Edits to a minibinder against a PIN domain-containing protein

The target is a PIN domain-containing protein.

Target sequence: MSSSGERIRILLDTTYLLPIVGIDVEGVEEALRVLERLYRLGRAEIYYTPFNILEIVGKLSKTSYDRKRVRLGLASIRETFRVTHPTVTGYLRALELRRKGFKDLIDLLLYETSRTRRLGFLTRDLSLIRFLEEVGEDTANIIYEEDFIRKRG

Starting binder: VDDVFELLSPELRARVIWAFVRLNPYSTSELIREIRRIVPSIGNEDVKRMVEEYLEEVEEEEEEE

Co-folded model of the target and the binder:
Amino acid sequence: MSSSGERIRILLDTTYLLPIVGIDVEGVEEALRVLERLYRLGRAEIYYTPFNILEIVGKLSKTSYDRKRVRLGLASIRETFRVTHPTVTGYLRALELRRKGFKDLIDLLLYETSRTRRLGFLTRDLSLIRFLEEVGEDTANIIYEEDFIRKRG
Amino acid sequence: VDDVFELLSPELRARVIWAFVRLNPYSTSELIREIRRIVPSIGNEDVKRMVEEYLEEVEEEEEEE
Repeated sequence: MSSSGERIRILLDTTYLLPIVGIDVEGVEEALRVLERLYRLGRAEIYYTPFNILEIVGKLSKTSYDRKRVRLGLASIRETFRVTHPTVTGYLRALELRRKGFKDLIDLLLYETSRTRRLGFLTRDLSLIRFLEEVGEDTANIIYEEDFIRKRG
Repeated sequence: VDDVFELLSPELRARVIWAFVRLNPYSTSELIREIRRIVPSIGNEDVKRMVEEYLEEVEEEEEEE
């Protein structure tokens, strides 16, 4: 990752998309301010996957939600951010990691998408990071939220 | 048109999506009003009219039950 002036390509953990559809996430404001600044300066490309959208819809199905906000938010994500998806290798590697015991398949798919497509994976999920380190995965592509704020804020 | 955001410039799309982030604690009506503030910045009159009509359609959606 460049330390100055260069464009970075960031795949978002679903956490960072939730406020766009009206779901409050505690403590996410500073990371989102840094993301906005980088994006509007042309220094970040922001990616998401259909699995992020699946996760969003799943959360909304269990809560009271505002239909208008969700409609506008999802449309805005689709038209503004860049969609990507796992490679075939990414799917197979996520399956292998799943079999090693991590319960959240979507997180594994996001991690492997970021790795195989050379994207930075912005996340605050220490459980995922610790698991990946314990099973010997290369985590160089992971952008831990606190580091992101410190280094780019 | 299923949504009009594809008709906006990249700069205007950015203003819209980041308004959602900034205005998360505000009502949906306040959010829609803020999004409307981009309309004068739309140079193409047909697009401007389409965006206004879309936002009116969204505002006229029936109450959630």

Every structure and binding outcome here is a prediction drawn from a modelled interface, not a measurement.

The first variant carries V21N, which, according to the prediction, makes the binder worse at holding the target than its parent, the starting design. V21, in the binder's first helix, rests against the target's I20 and L32, whereas asparagine keeps only L32. A polar amide probably suits these two hydrocarbon side chains less well than valine does, and the edit is dropped.

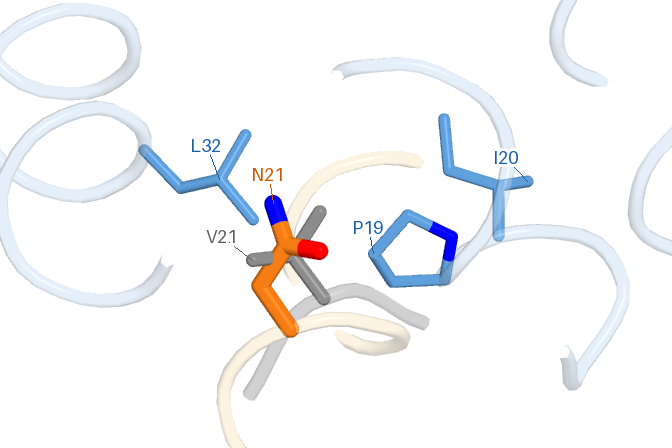
V21N beside target residues P19, I20 and L32, with the old side chain gray, the new one orange and the target's residues blue. Throughout, dashed lines are the polar contacts of just the one model drawn; the text goes by what most predictions agree on, which may be fewer bonds.

R22Y+V58W is a large loss for predicted binding. In the parent, R22 in the first helix forms a salt bridge with the target's E36, and V58 in the third fits against the target's K68, R71 and L72. The variant has no reliable bound model, so the lost charge pair and crowding by tryptophan both remain possible causes.

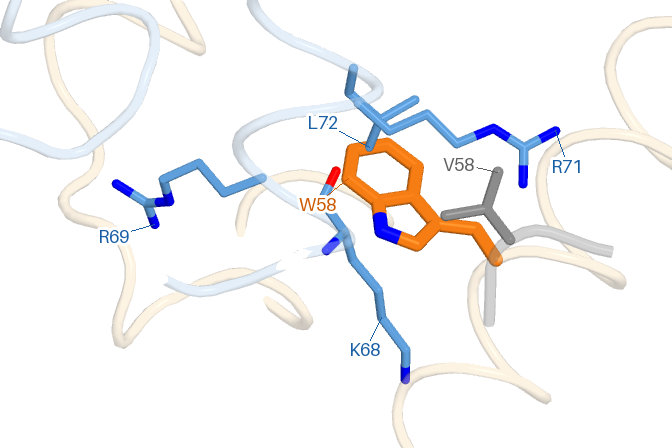
V58W laid onto the parent's pose, with target residues K68, R69, R71 and L72.

With W18Y+F20I in place, the binder is expected to bind far worse. Both edits lie in the first helix, where W18 spans the target's L35, E36, Y39, R40, I46 and F81, and F20 meets its I20, R69, L72 and G73. Smaller side chains may leave these surfaces poorly covered, but the variant cannot be placed with confidence, and neither edit can be blamed alone.

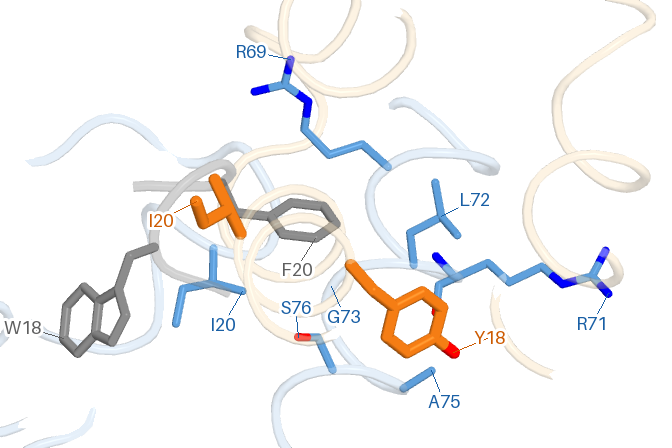
W18Y+F20I laid onto the parent's pose, with target residues including I20, R69, L72 and G73.

The E61M edit enhances predicted affinity for the target. In the binder's C-terminal tail, E61 lies against the target's K68 and pairs with its R71. Methionine gives up that salt bridge but lies along R67, K68 and R71, while the binder's V1 gains a backbone hydrogen bond to R71. Arginine and lysine have long hydrocarbon stems, and covering them may be worth more here than an exposed charge pair. This variant becomes the parent.

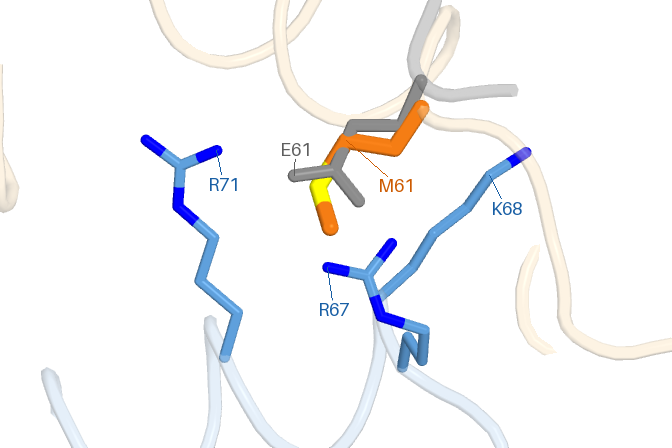
E61M with target residues R67, K68 and R71.

Predicted binding after D3Q is worse than that of the parent. D3, in the binder's N-terminal loop, touches the target's A75 and E79 and forms a salt bridge with its R78. Glutamine only grazes R78 and E79, and the binder's D2 also loses its bridge to R78. New backbone hydrogen bonds from binder residues 4 to 6 to E79 apparently do not make up the difference.

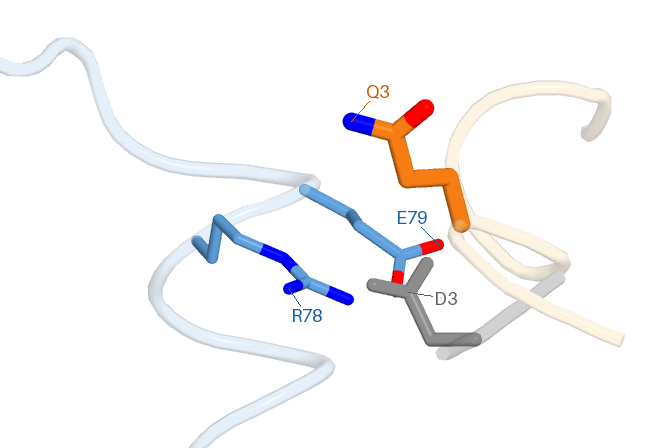
D3Q with target residues R78 and E79, the parent laid onto the variant's pose.

According to the prediction, V58D+M61E makes the binder far worse at holding the target. No dependable complex emerges. Since M61E merely restores the starting residue, the variant is the starting design with V58D alone, which points to position 58. Aspartate probably cannot replace valine's nonpolar contact with the target's L72, even with the target's positive K68 and R71 close by.

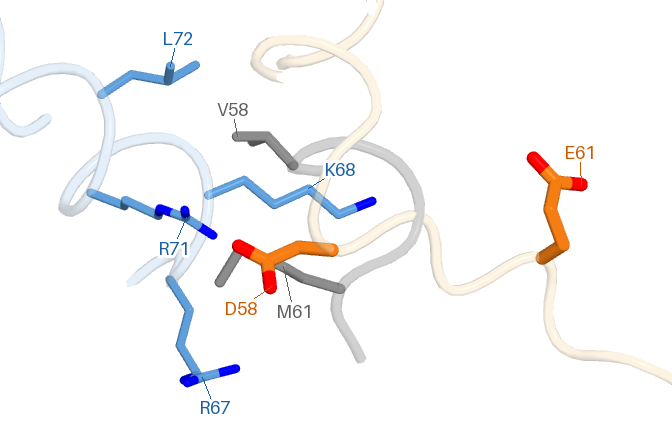
V58D+M61E laid onto the parent's pose, with target residues R67, K68, R71 and L72.

I17T+E63L amounts to a large loss for computed binding. In the parent's first helix, I17 nestles among the target's I20, S76, I77, T80 and F81, while E63 in the tail hydrogen-bonds to the backbone of the target's R67. A smaller, polar threonine may suit the largely nonpolar site poorly, and leucine cannot make the tail's side-chain bond. With no trustworthy pose, their shares are unknown.

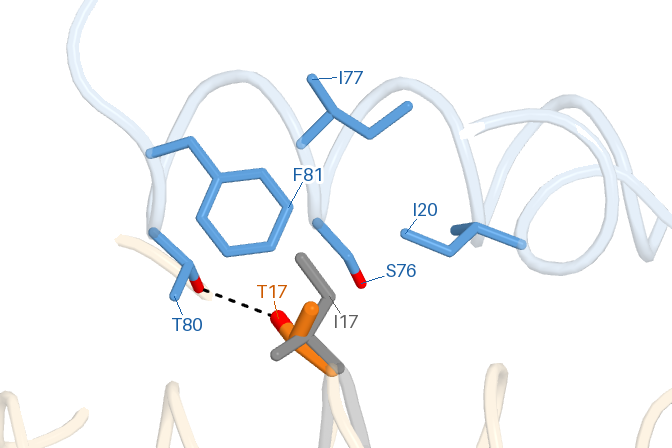
I17T with target residues I20, S76, I77, T80 and F81.

With E6G in place, the binder is expected to bind far better. E6, in the N-terminal loop, presses against the target's E79, bringing two negative charges together, whereas glycine hardly reaches it. The loop's contacts also shift: the binder's D2 trades its salt bridge with the target's R78 for one with R71, while V1 and D3 lose their contacts with the target's R71 and A75, respectively. Relief of repulsion is a likely reason for the gain, perhaps helped by glycine's flexibility. E6G joins E61M in the parent.

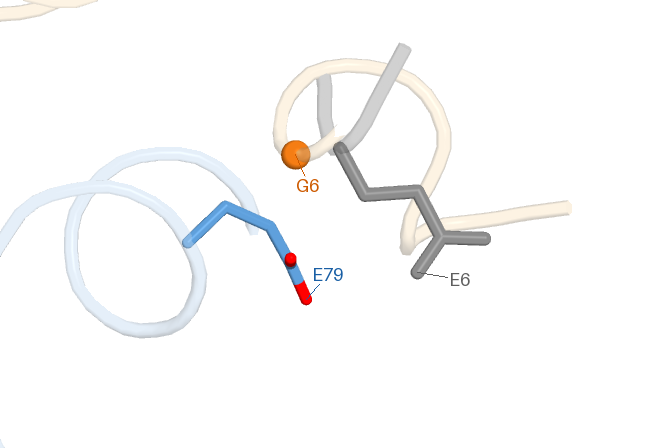
E6G with target residue E79.

The R22D+E63D pair sharply reduces predicted affinity and leaves the bound arrangement uncertain. In this parent, E63 only brushes the target's R67, but R22 pairs with the target's E36. Reversing the charge at position 22 could turn that attraction into repulsion, which makes it the likelier cause, although this variant does not isolate it.

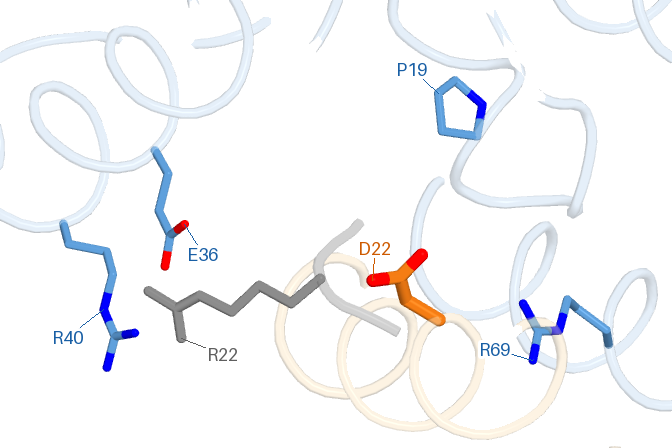
R22D laid onto the parent's pose, with target residues P19, E36, R40 and R69.

Modelled binding after Y54W is far worse than that of the parent. Both rings, projecting from the binder's third helix, touch the target's L72, so the local contact does not explain the result. Elsewhere, the binder's D2, Y26 and T28 lose contacts with the target's R71, R69 and D66, respectively, while its D3 and F20 gain others. The larger ring may unsettle the wider fit.

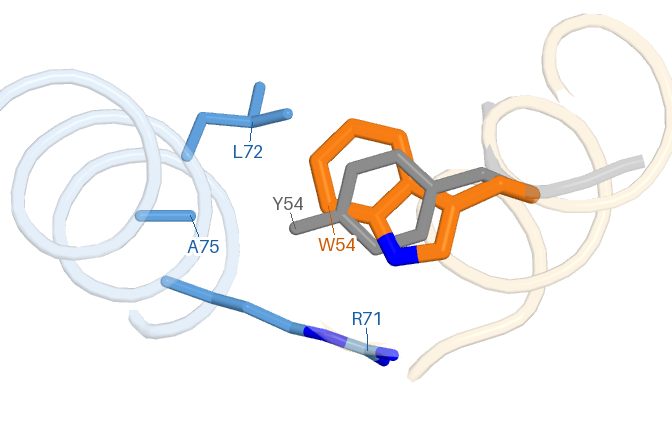
Y54W with target residues R71, L72 and A75.

By the prediction, D3T+I35T leaves the binder far worse at holding the target. Threonine at position 3 makes fuller contact with the target's E79, while position 35, in the second helix, loses its faint touch on the target's L72. The binder's D2 also lets go of the target's R71, and its W18 of the target's R40. These indirect losses may matter, but cannot be assigned to either edit.

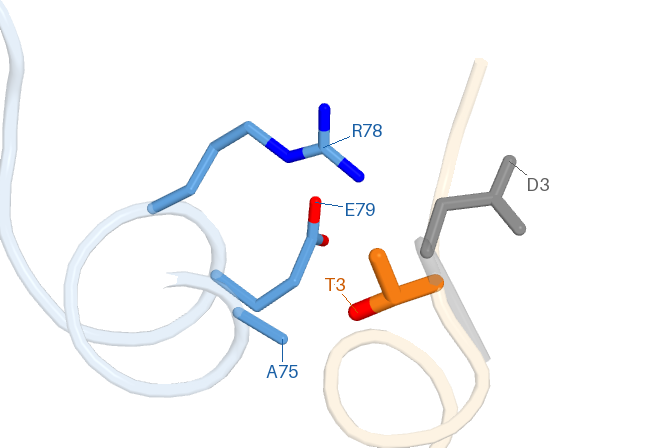
D3T with target residues A75, R78 and E79.

F20L+N24R is a gain for predicted binding. Leucine keeps contact with the target's I20 and L72 but gives up R69 and G73. In the loop after the first helix, arginine replaces asparagine's hydrogen bond to the target's D24 with a salt bridge, retaining contacts with the target's P19, G22 and R69. The binder's I32 and Y54 no longer rest on L72. The new charge pair plausibly outweighs the lost packing, though neither edit is tested alone. Both pass into the parent.

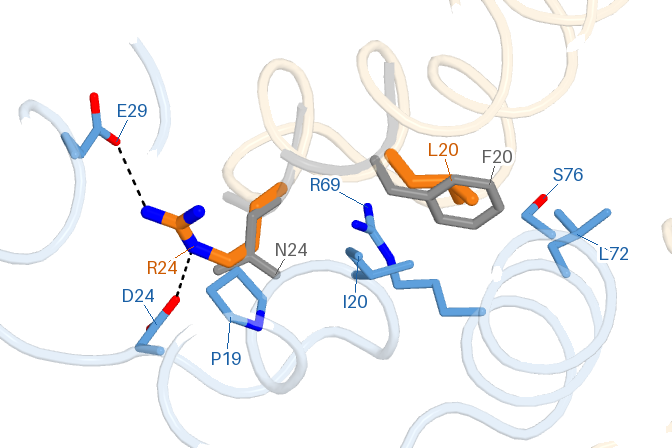
F20L+N24R with target residues including P19, I20, D24, R69 and L72.

With W18N+L20Y in place, the modelled binder binds far worse. Of the broad target surface that tryptophan covers, asparagine retains only E36. Tyrosine adds hydrogen bonds to the target's S76 and the backbone of its L72, but the binder's I17 parts from the target's I20 and S76. The new polar bonds seem a poor exchange for so much nonpolar contact.

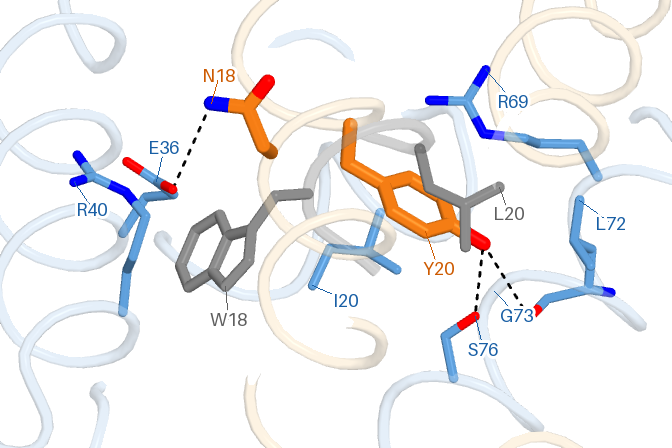
W18N+L20Y with target residues including I20, E36, R40, L72 and S76.

The I17L edit is about neutral with respect to predicted affinity. Leucine keeps the target's I20, S76, T80 and F81 and loses I77, while the binder's L23 gains a backbone hydrogen bond to the target's R69. The site appears to tolerate different branching when size and nonpolar character are preserved. The parent retains isoleucine.

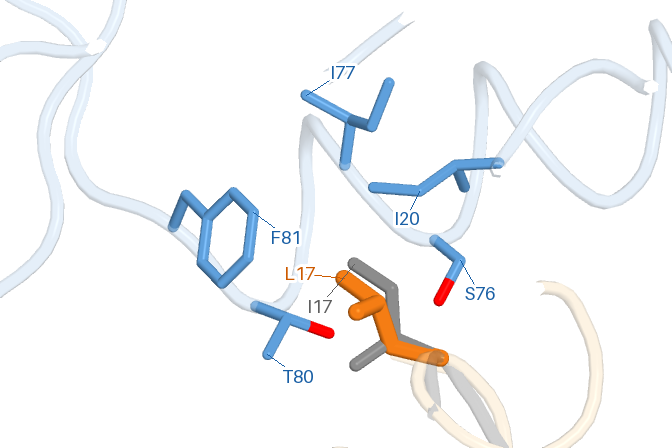
I17L with target residues I20, S76, I77, T80 and F81.

Predicted binding after F5S is far worse than that of the parent. Although it belongs to the binder's N-terminal loop, F5 lies across L72, A75, S76 and E79 on a target helix. Small, polar serine cannot cover that surface, and the variant finds no convincing pose, which suggests that the ring acts as an anchor.

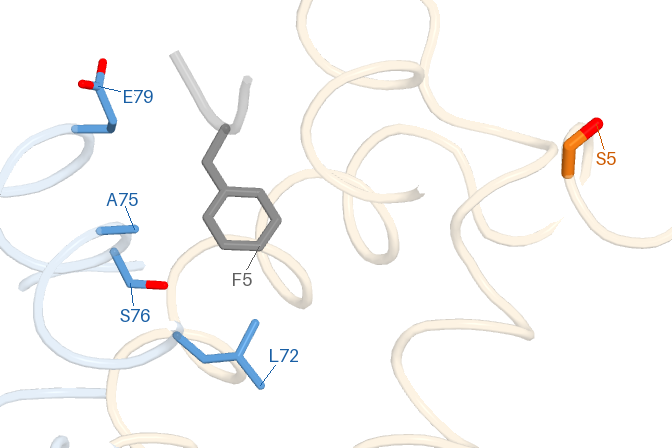
F5S laid onto the parent's pose, with target residues L72, A75, S76 and E79.

According to the prediction, I17L+E63D leaves the binder about as good at holding the target, and the parent is unchanged. Leucine again misses the target's I77, here adding a backbone hydrogen bond to its S76. The shorter aspartate loses the bond to the target's R67 but also escapes the like charge of its D66. This tolerance of E63D strengthens the suspicion that R22D drives the loss in R22D+E63D.

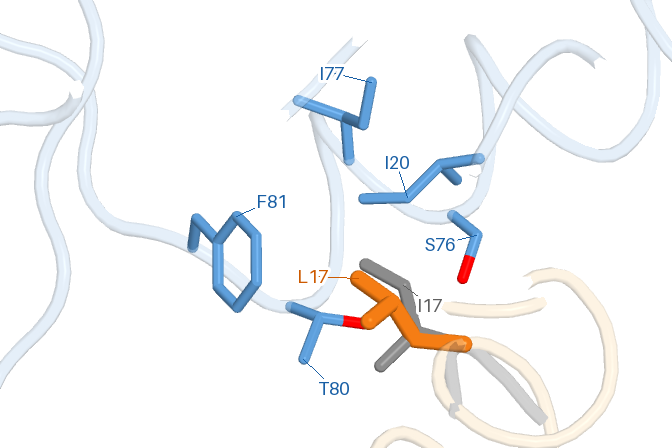
I17L, from the paired variant, with target residues I20, S76, I77, T80 and F81.

The T28N edit greatly reduces predicted affinity. At the start of the binder's second helix, T28 hydrogen-bonds to the target's D66 and R69 and sits against D66 and K68. Asparagine keeps the D66 bond and the K68 contact but loses the bond to R69, as does the backbone of the binder's neighbouring S27. Threonine's compact shape and hydroxyl probably organize this polar network in a way the longer amide cannot.

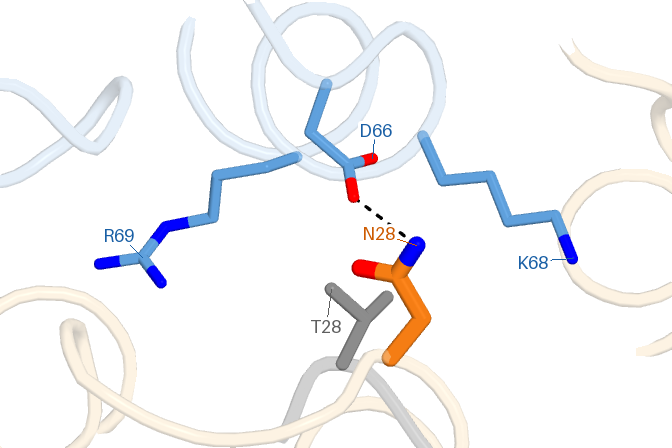
T28N with target residues D66, K68 and R69.

The best design overall carries E6G+F20L+N24R+E61M. Its interface is modelled with confidence, and it is predicted to bind far better than the starting design.

Final binder: VDDVFGLLSPELRARVIWALVRLRPYSTSELIREIRRIVPSIGNEDVKRMVEEYLEEVEEMEEEE

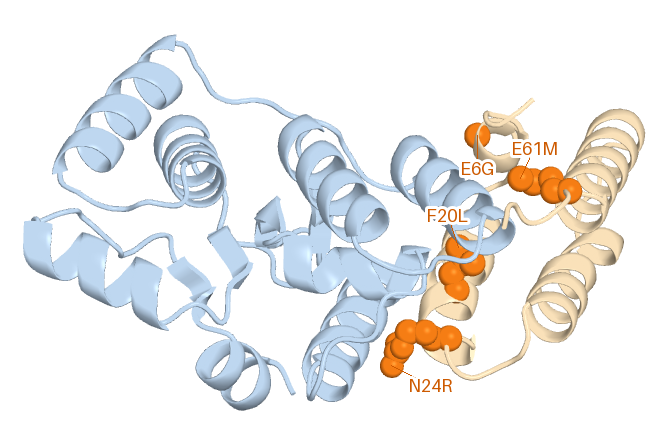
The whole final complex, with the target pale blue, the binder pale orange and the side chains that differ from the start as orange spheres.

Against this target, the predictions favor a broad nonpolar face on the binder's first helix: tryptophan at 18, isoleucine or leucine at 17, and valine at 21, together covering the target's I20, L32, L35, Y39 and F81. Leucine serves at binder position 20, at least alongside R24. The binder's F5 and V58 add contact around the target's L72, and methionine is preferred to glutamate at 61, along the target's R67, K68 and R71.

Among polar contacts, the predictions favor threonine at binder position 28 for the target's D66 and R69, with the preceding loop's backbone also bonded to R69. The best design sets R24 opposite the target's D24, D2 and E57 opposite its R71, and glycine in place of an acid at position 6, near its E79. The predictions argue against polar replacements at binder positions 5, 21 and 58, and against glutamine at 3, asparagine at 28 and tryptophan at 54. On the weaker evidence of paired edits, they also discourage shrinking W18, making position 17 polar or replacing R22.